A helical protein surface that mixes hydrophobic and charged side chains poses a double problem: a binder must shield the greasy patches from water without burying charges that have no partner. Here the surface belongs to a bacterial tetratricopeptide repeat protein, and the binder is a nanobody.

Target sequence: MPNGSRKNLDKKIKDCRQLVSSKKVISCLEALFLSTNDGLVAYELGHEFEKIGKTRDAVEYYERAETLFKQPIYKNMARAAINNLAIETLLAAKKKKGRR

Starting nanobody: EVQLVESGGGLVQPGGSLRLSCAASDYSISNYATGWYRQAPGKGREFVAAILKGDVTYYADSVKGRFTISRDNSKNTVYLQMNSLRAEDTAVYYCAAIDYADLDRVYWGQGTQVTVSS

Folding the sequences together gives this model.
């Protein structure tokens, strides 16, 4: 992979993340993901959806990131993000929620 | 519909061992996070252990070193090996599963009684 292309993409990710609202950050990263299919962009989307409580979208993007990353350390990072959401749910679990 | 069936409970003396099983139907346990919980008489339900993606495990402090959670994907079953049992481990034990695609929905088993008594 070209090193210059990675550096340019990293700058674009950083620029998206500096926008002032989560809606704008997500829109920026979604456009970037559509054009690049990049694992780190997917990971950052997962994080942004997590921050606004959109857990299904967060897990979906973290799973995309896990698949797209090539190095095990980054795959493990994405898996850890998914597992952190799951353990939060398990620790909060209450018997009575099964009625809905 | 996701269904979970616990088994393996019973009466055991202090210091004894039991292995609980949580058999799953209508889903693959590899796509779910699974936890064990217990509820003693007159007490609230408490977390005991969990197994997550990549076989990452978590334990309540009160059971660390004595209990081991594991799974066998070929039998679609999650296990809780309980060693060095104490009277305070007496409770109904429940397994629960969470679909990674829908973390808001927790599926519960019916429970299995564990009694540690002389």
């Amino acid at each position: 992979m070209p090193n210059g292309s990675r550096k340019n993409l990293d700058k674009k990710i950083k620029d998206c993340r500096q926008l002032v609202s989560s809606k704008k950050v997500i829109s920026c990263l979604e456009a970037l993901f559509l054009s690049t299919n990049d694992g780190l962009v997917a990971y950052e989307l997962g994080h942004e959806f997590e921050k606004i409580g959109k857990t299904r979208d967060a897990v979906e993007y973290y799973e995309r990131a896990e698949t797209l990353f090539k190095q095990p350390i980054y795959k493990n990072m994405a898996r850890a993000a998914i597992n952190n959401l799951a353990i939060e749910t398990l620790l909060a679990a209450k018997k009575k929620k099964g009625r809905r | 519909e996701v269904q979970l069936v616990e088994s393996g409970g019973g009466l055991v003396q202090p210091g004894g061992s039991l292995r609980l099983s949580c058999a799953a139907s209508d889903y693959s346990i590899s796509n779910y996070a699974t936890g064990w919980y217990r509820q003693a008489p007159g007490k609230g339900r408490e977390f005991v252990a969990a197994i997550l993606k990549g076989d990452v495990t978590y334990y309540a402090d009160s059971v660390k070193g004595r209990f081991t959670i594991s799974r066998d994907n070929s039998k679609n079953t999650v296990y809780l090996q309980m060693n060095s049992l104490r009277a305070e481990d007496t409770a109904v034990y429940y397994c629960a599963a969470i679909d990674y695609a829908d973390l808001d929905r927790v599926y519960w088993g019916q429970g299995t009684q564990v009694t540690v008594s002389s």

Numbering runs sequentially along each chain rather than by an antibody scheme. All structures, and all gains and losses in binding, are computed rather than measured.

At the start, the nanobody's CDR2, CDR3 and framework lie against a helical stretch of the target running from R79 to K94, with CDR3 also reaching target R56. Each variant is compared with the parent, the best design up to that point.

## Variant 1: position 104

Mutating D to Y at position 104 in CDR3 is predicted to impair binding. D104 has no steady contact, whereas the tyrosine hydrogen-bonds to the backbone of target G53. Elsewhere, framework W108 loses its packing against target K95, so the new bond may not repay the accompanying adjustment.

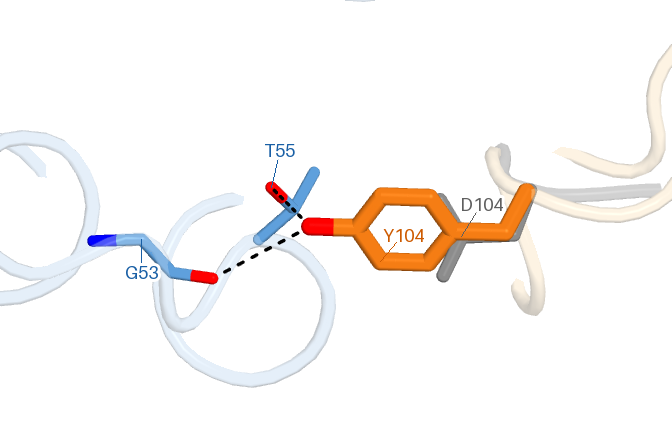
D to Y at position 104 near target G53 and T55, with the old side chain gray, the new one orange and target residues blue. These views use one predicted model apiece and draw its polar contacts as dashes; the text goes by what most predictions agree on, which may be fewer bonds.

## Variant 2: positions 53 and 54

With K to N at position 53 and G to Y at position 54, both in CDR2, the variant comes out far behind in the prediction. The parent's K53 packs against target R79 and I82 and makes a backbone hydrogen bond to N83, while G54 grazes R79. The variant cannot be placed reliably on the target, and neither mutation can be singled out.

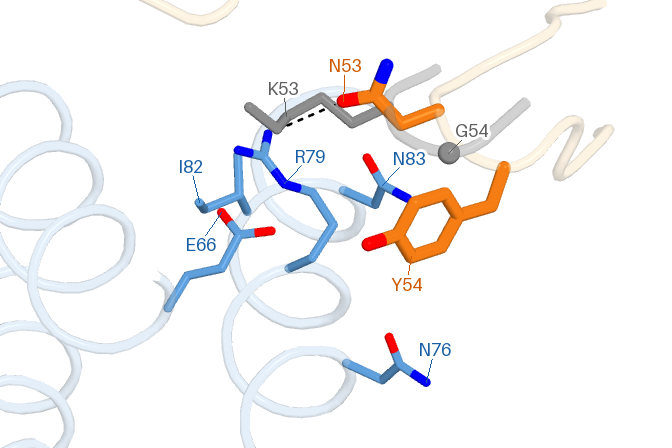
K to N at position 53 and G to Y at position 54, with target E66, N76, R79, I82 and N83.

## Variant 3: positions 100 and 102

Predicted binding is impaired by Y to N at position 100 together with D to P at position 102. In CDR3, Y100 covers target I82 and A86 and hydrogen-bonds to N83; asparagine only brushes V59 and E63. Proline packs against target R56 but cannot replace the aspartate's salt bridge. Binder L52 also loses target I87. Either mutation could account for the decline.

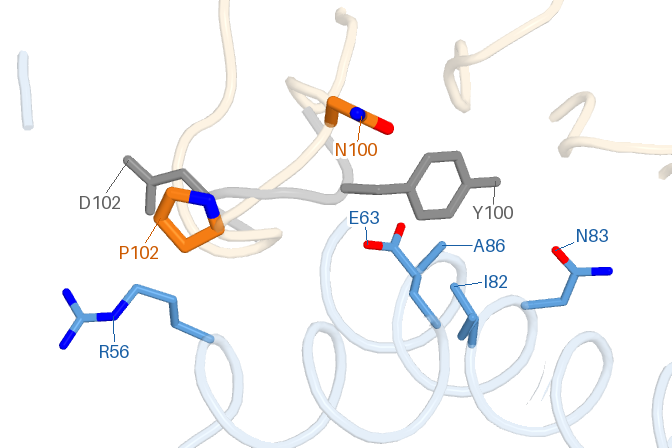
Y to N at position 100 and D to P at position 102, with target R56, E63, I82, N83 and A86.

## Variant 4: position 101

A to R at position 101 in CDR3 is predicted to improve binding. The alanine scarcely reaches target R56, whereas the arginine makes a backbone hydrogen bond with R56 and a salt bridge with E63. Pairing with this carboxylate apparently outweighs the loss of binder L103's packing on target T55 and V59. The variant becomes the parent.

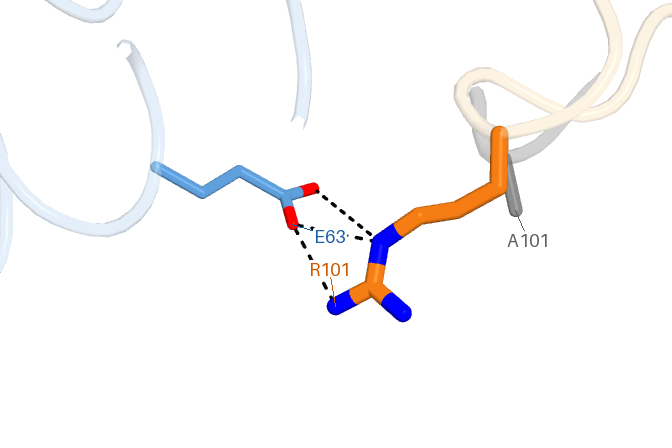
A to R at position 101, with target E63.

## Variant 5: position 53

Changing K to T at position 53 puts the variant behind in the prediction. Threonine keeps the backbone hydrogen bond to target N83 and adds another bond to that residue, but gives up packing on R79 and I82. The lysine's long hydrocarbon stem seems more useful here than the extra polar contact.

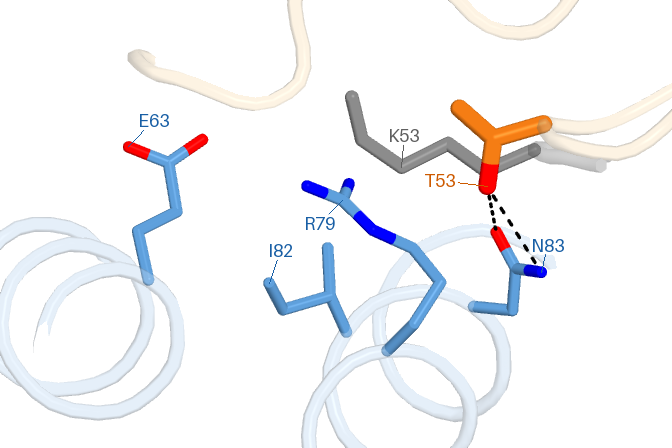
K to T at position 53, with target E63, R79, I82 and N83.

## Variant 6: position 98

I to W at position 98 in CDR3 is predicted to impair binding severely. Isoleucine rests on target A86, T89 and L90; tryptophan trades A86 for A93. Binder L52 and W108 lose contact with target I87 and K96, respectively, and binder K53 sits close to the like charge of target R79. The large ring probably pushes the surrounding interface out of register.

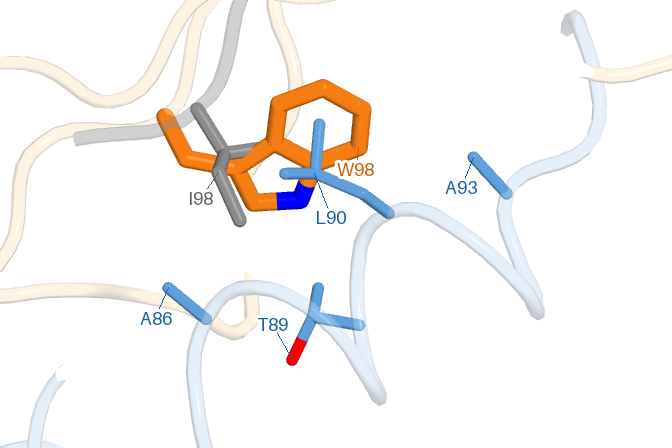
I to W at position 98, with target A86, T89, L90 and A93.

## Variant 7: position 100

With Y to S at position 100, the variant falls far behind in the prediction. The ring's packing on target I82 and A86 gives way to glancing contacts with V59, E63, R79 and I82. Binder L103 regains target T55 and V59, but binder K53 approaches the positive R79. As with asparagine earlier, a small polar residue seems unable to cover this hydrophobic patch.

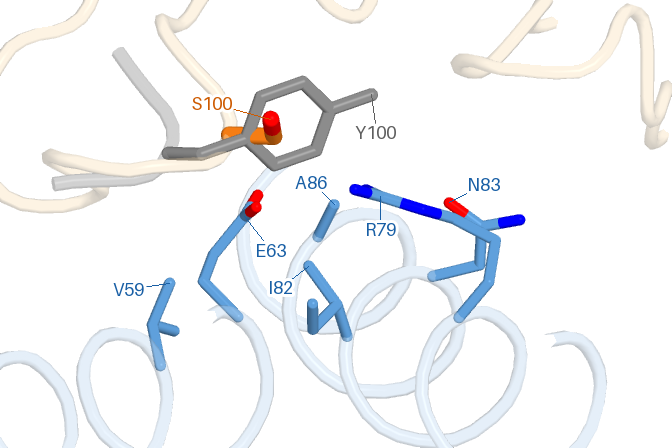
Y to S at position 100, with target V59, E63, R79, I82, N83 and A86.

## Variant 8: position 56

The CDR2 mutation V to L at position 56 comes out behind in the prediction. Leucine packs against target N83, which valine only skims, while binder W108 loses target K96. Added hydrocarbon beside a polar amide may offer little, although the contacts do not clearly explain the decline.

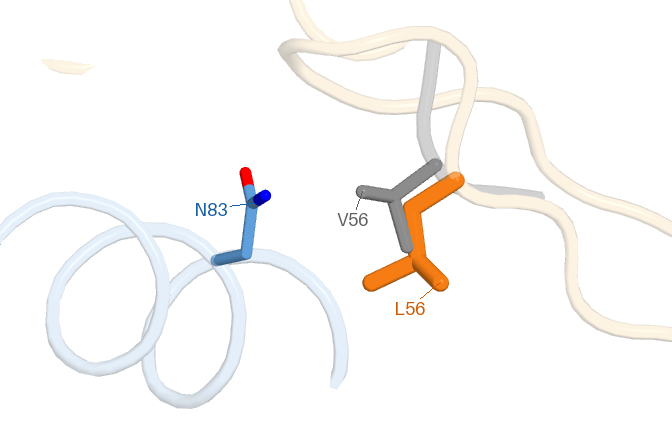
V to L at binder position 56, with target N83.

## Variant 9: positions 33 and 105

Together, A to I at position 33 in CDR1 and R to K at position 105 in CDR3 are predicted to impair binding greatly. A33 lightly touches target A86 and L90, and R105 has no stable contact. No dependable binding arrangement emerges for the variant. Crowding by isoleucine is plausible, but its effect is not isolated.

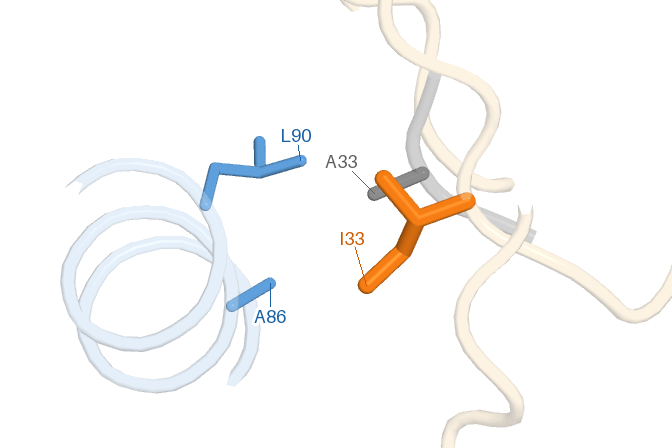
A to I at position 33, with target A86 and L90.

## Variant 10: positions 35 and 58

G to S at position 35 in CDR1, combined with Y to F at position 58 in CDR2, is predicted to impair binding. Serine packs against target L90, which glycine hardly touches, and phenylalanine keeps the tyrosine's contact with I87. Binder L52 and W108, however, lose target I87 and K96. The packing may shift slightly, through either mutation.

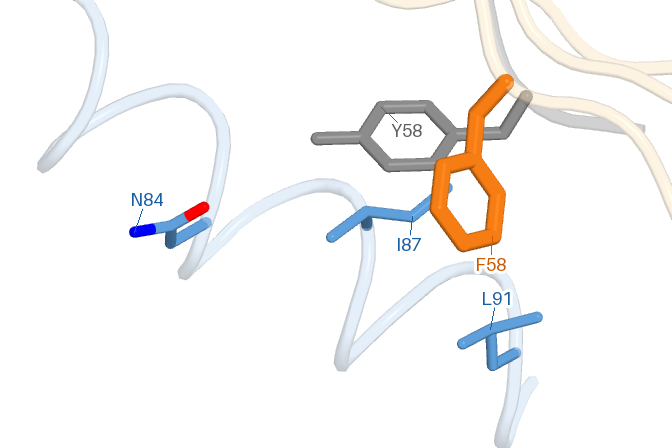
Y to F at position 58, with target N84, I87 and L91.

## Variant 11: positions 34 and 101

The variant carrying T to L at position 34 and R to N at position 101 comes out far behind in the prediction. Asparagine preserves the backbone hydrogen bond to target R56 but loses the salt bridge to E63. In CDR1, leucine gives up the threonine's faint contact with target L90, and binder W108 loses target K96. The missing charge pair fits the result of variant 4, though position 34 may contribute.

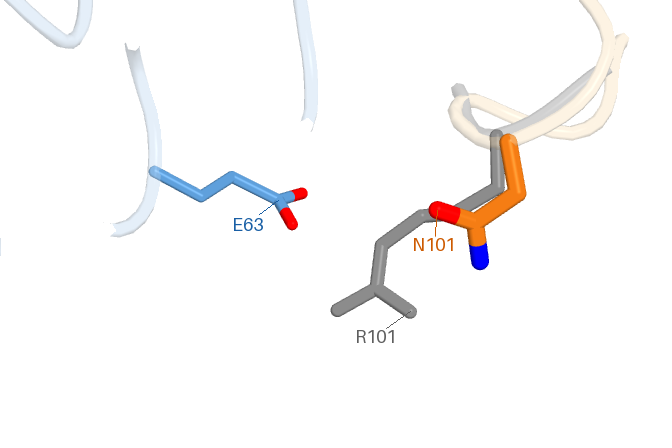
R to N at position 101, with target E63.

## Variant 12: positions 99 and 106

D to L at position 99 and V to I at position 106, both in CDR3, bring the variant out ahead in the prediction. Neither residue at 99 makes a steady target contact. V106 only grazes target T89 and A93, whereas the longer isoleucine packs on A93. Better filling is a likely benefit, but an indirect effect of position 99 remains possible. Both mutations pass into the parent.

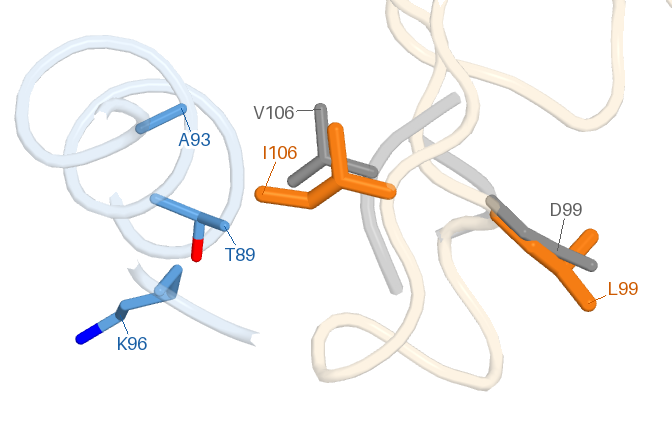
V to I at position 106 and D to L at position 99, with target T89, A93 and K96.

## Variant 13: positions 35 and 52

Binding is predicted to be strongly impaired by G to Y at position 35 with L to W at position 52. In the parent, G35 just reaches target L90, and L52 in CDR2 lies against N83, A86 and I87. The variant has no reliable placement, perhaps because one or both rings exceed the space against the helix.

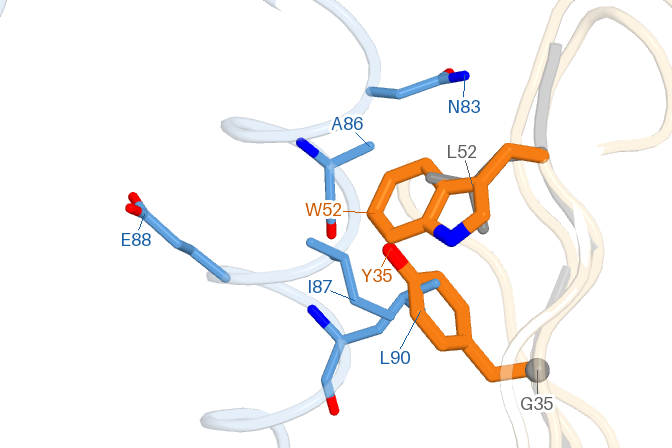
L to W at position 52 and G to Y at position 35, overlaid on the parent's pose, with target N83, A86, I87, E88 and L90.

## Variant 14: positions 35 and 106

Combining G to V at position 35 with I to D at position 106 leaves the variant far behind in the prediction. Its position on the target is again uncertain. Valine adds bulk where glycine skims target L90, and aspartate puts a charge where isoleucine packs on the nonpolar A93. Either could be disruptive.

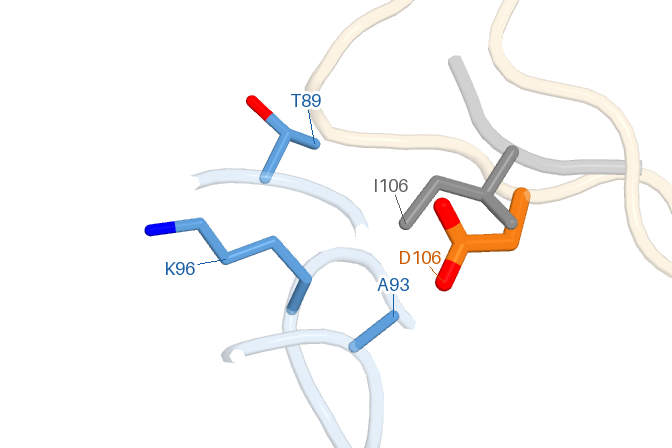
I to D at position 106, overlaid on the parent's pose, with target T89, A93 and K96.

## Variant 15: positions 52 and 98

L to V at position 52 plus I to V at position 98 is predicted to improve binding. V52 retains target N83 but releases A86 and I87; V98 retains T89 and L90 but releases A86. Meanwhile, binder I106 gains packing on target T89. The smaller side chains may let the helix settle more comfortably against the nanobody. Both are carried forward.

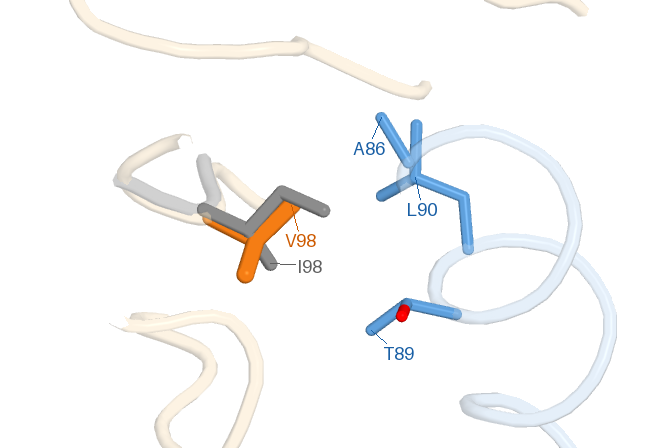
I to V at position 98, with target A86, T89 and L90.

## Variant 16: positions 31 and 98

With N to D at position 31 in CDR1 and V to I at position 98, the variant comes out behind in the prediction. Position 31 has no steady contact in either form. Isoleucine recovers target A86, but binder I106 loses target T89, reversing the exchange in variant 15. This suggests that valine fits better, although the added charge at 31 could also matter.

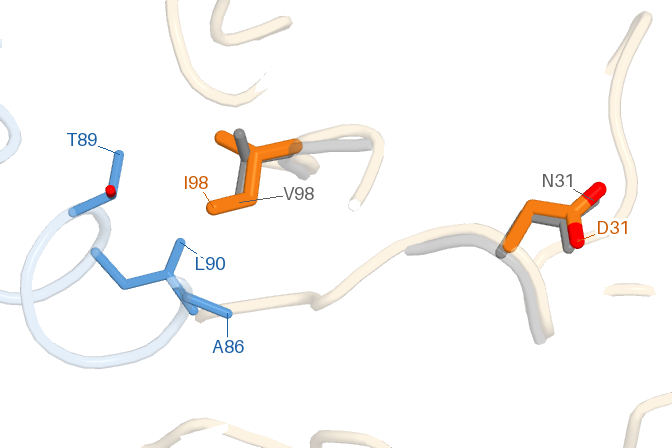
V to I at position 98 and N to D at position 31, with target A86, T89 and L90.

## The final design and its interface

Variant 15 is the best design overall, coming out far ahead of the start in the prediction, with a confidently modelled interface. It carries V52, V98, L99, R101 and I106.

Final nanobody: EVQLVESGGGLVQPGGSLRLSCAASDYSISNYATGWYRQAPGKGREFVAAIVKGDVTYYADSVKGRFTISRDNSKNTVYLQMNSLRAEDTAVYYCAAVLYRDLDRIYWGQGTQVTVSS

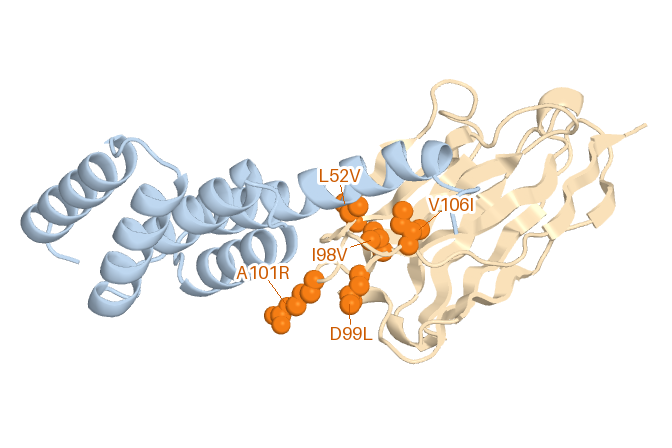
The final complex, with the target pale blue, the binder pale orange and side chains that differ from the start as orange spheres.

The predictions favor closely fitted hydrophobic packing along the target helix, flanked by complementary charges. On the binder, aromatic Y100 covers target I82 and A86, and the long stem of K53 lies on R79 and I82. Positive R101 pairs with target E63, and negative D102 with R56. Modest aliphatic residues suit the center: binder V52 against target N83, V98 against T89 and L90, L103 against L85 and A86, and I106 against T89 and A93. Binder aromatics Y37, F47, Y58 and W108 cover target I87, L91 and A93, with Y37 also hydrogen-bonding to the backbone of L90.

The predictions disfavor tryptophan at binder position 98, a small polar residue at 100, a short side chain at 53 and loss of the positive charge at 101. Less certainly, since these were tested only in pairs, they argue against added bulk at 33, 35 or 52 and a charge at 106. An extra contact appears worthwhile only when the surrounding interface can accommodate it.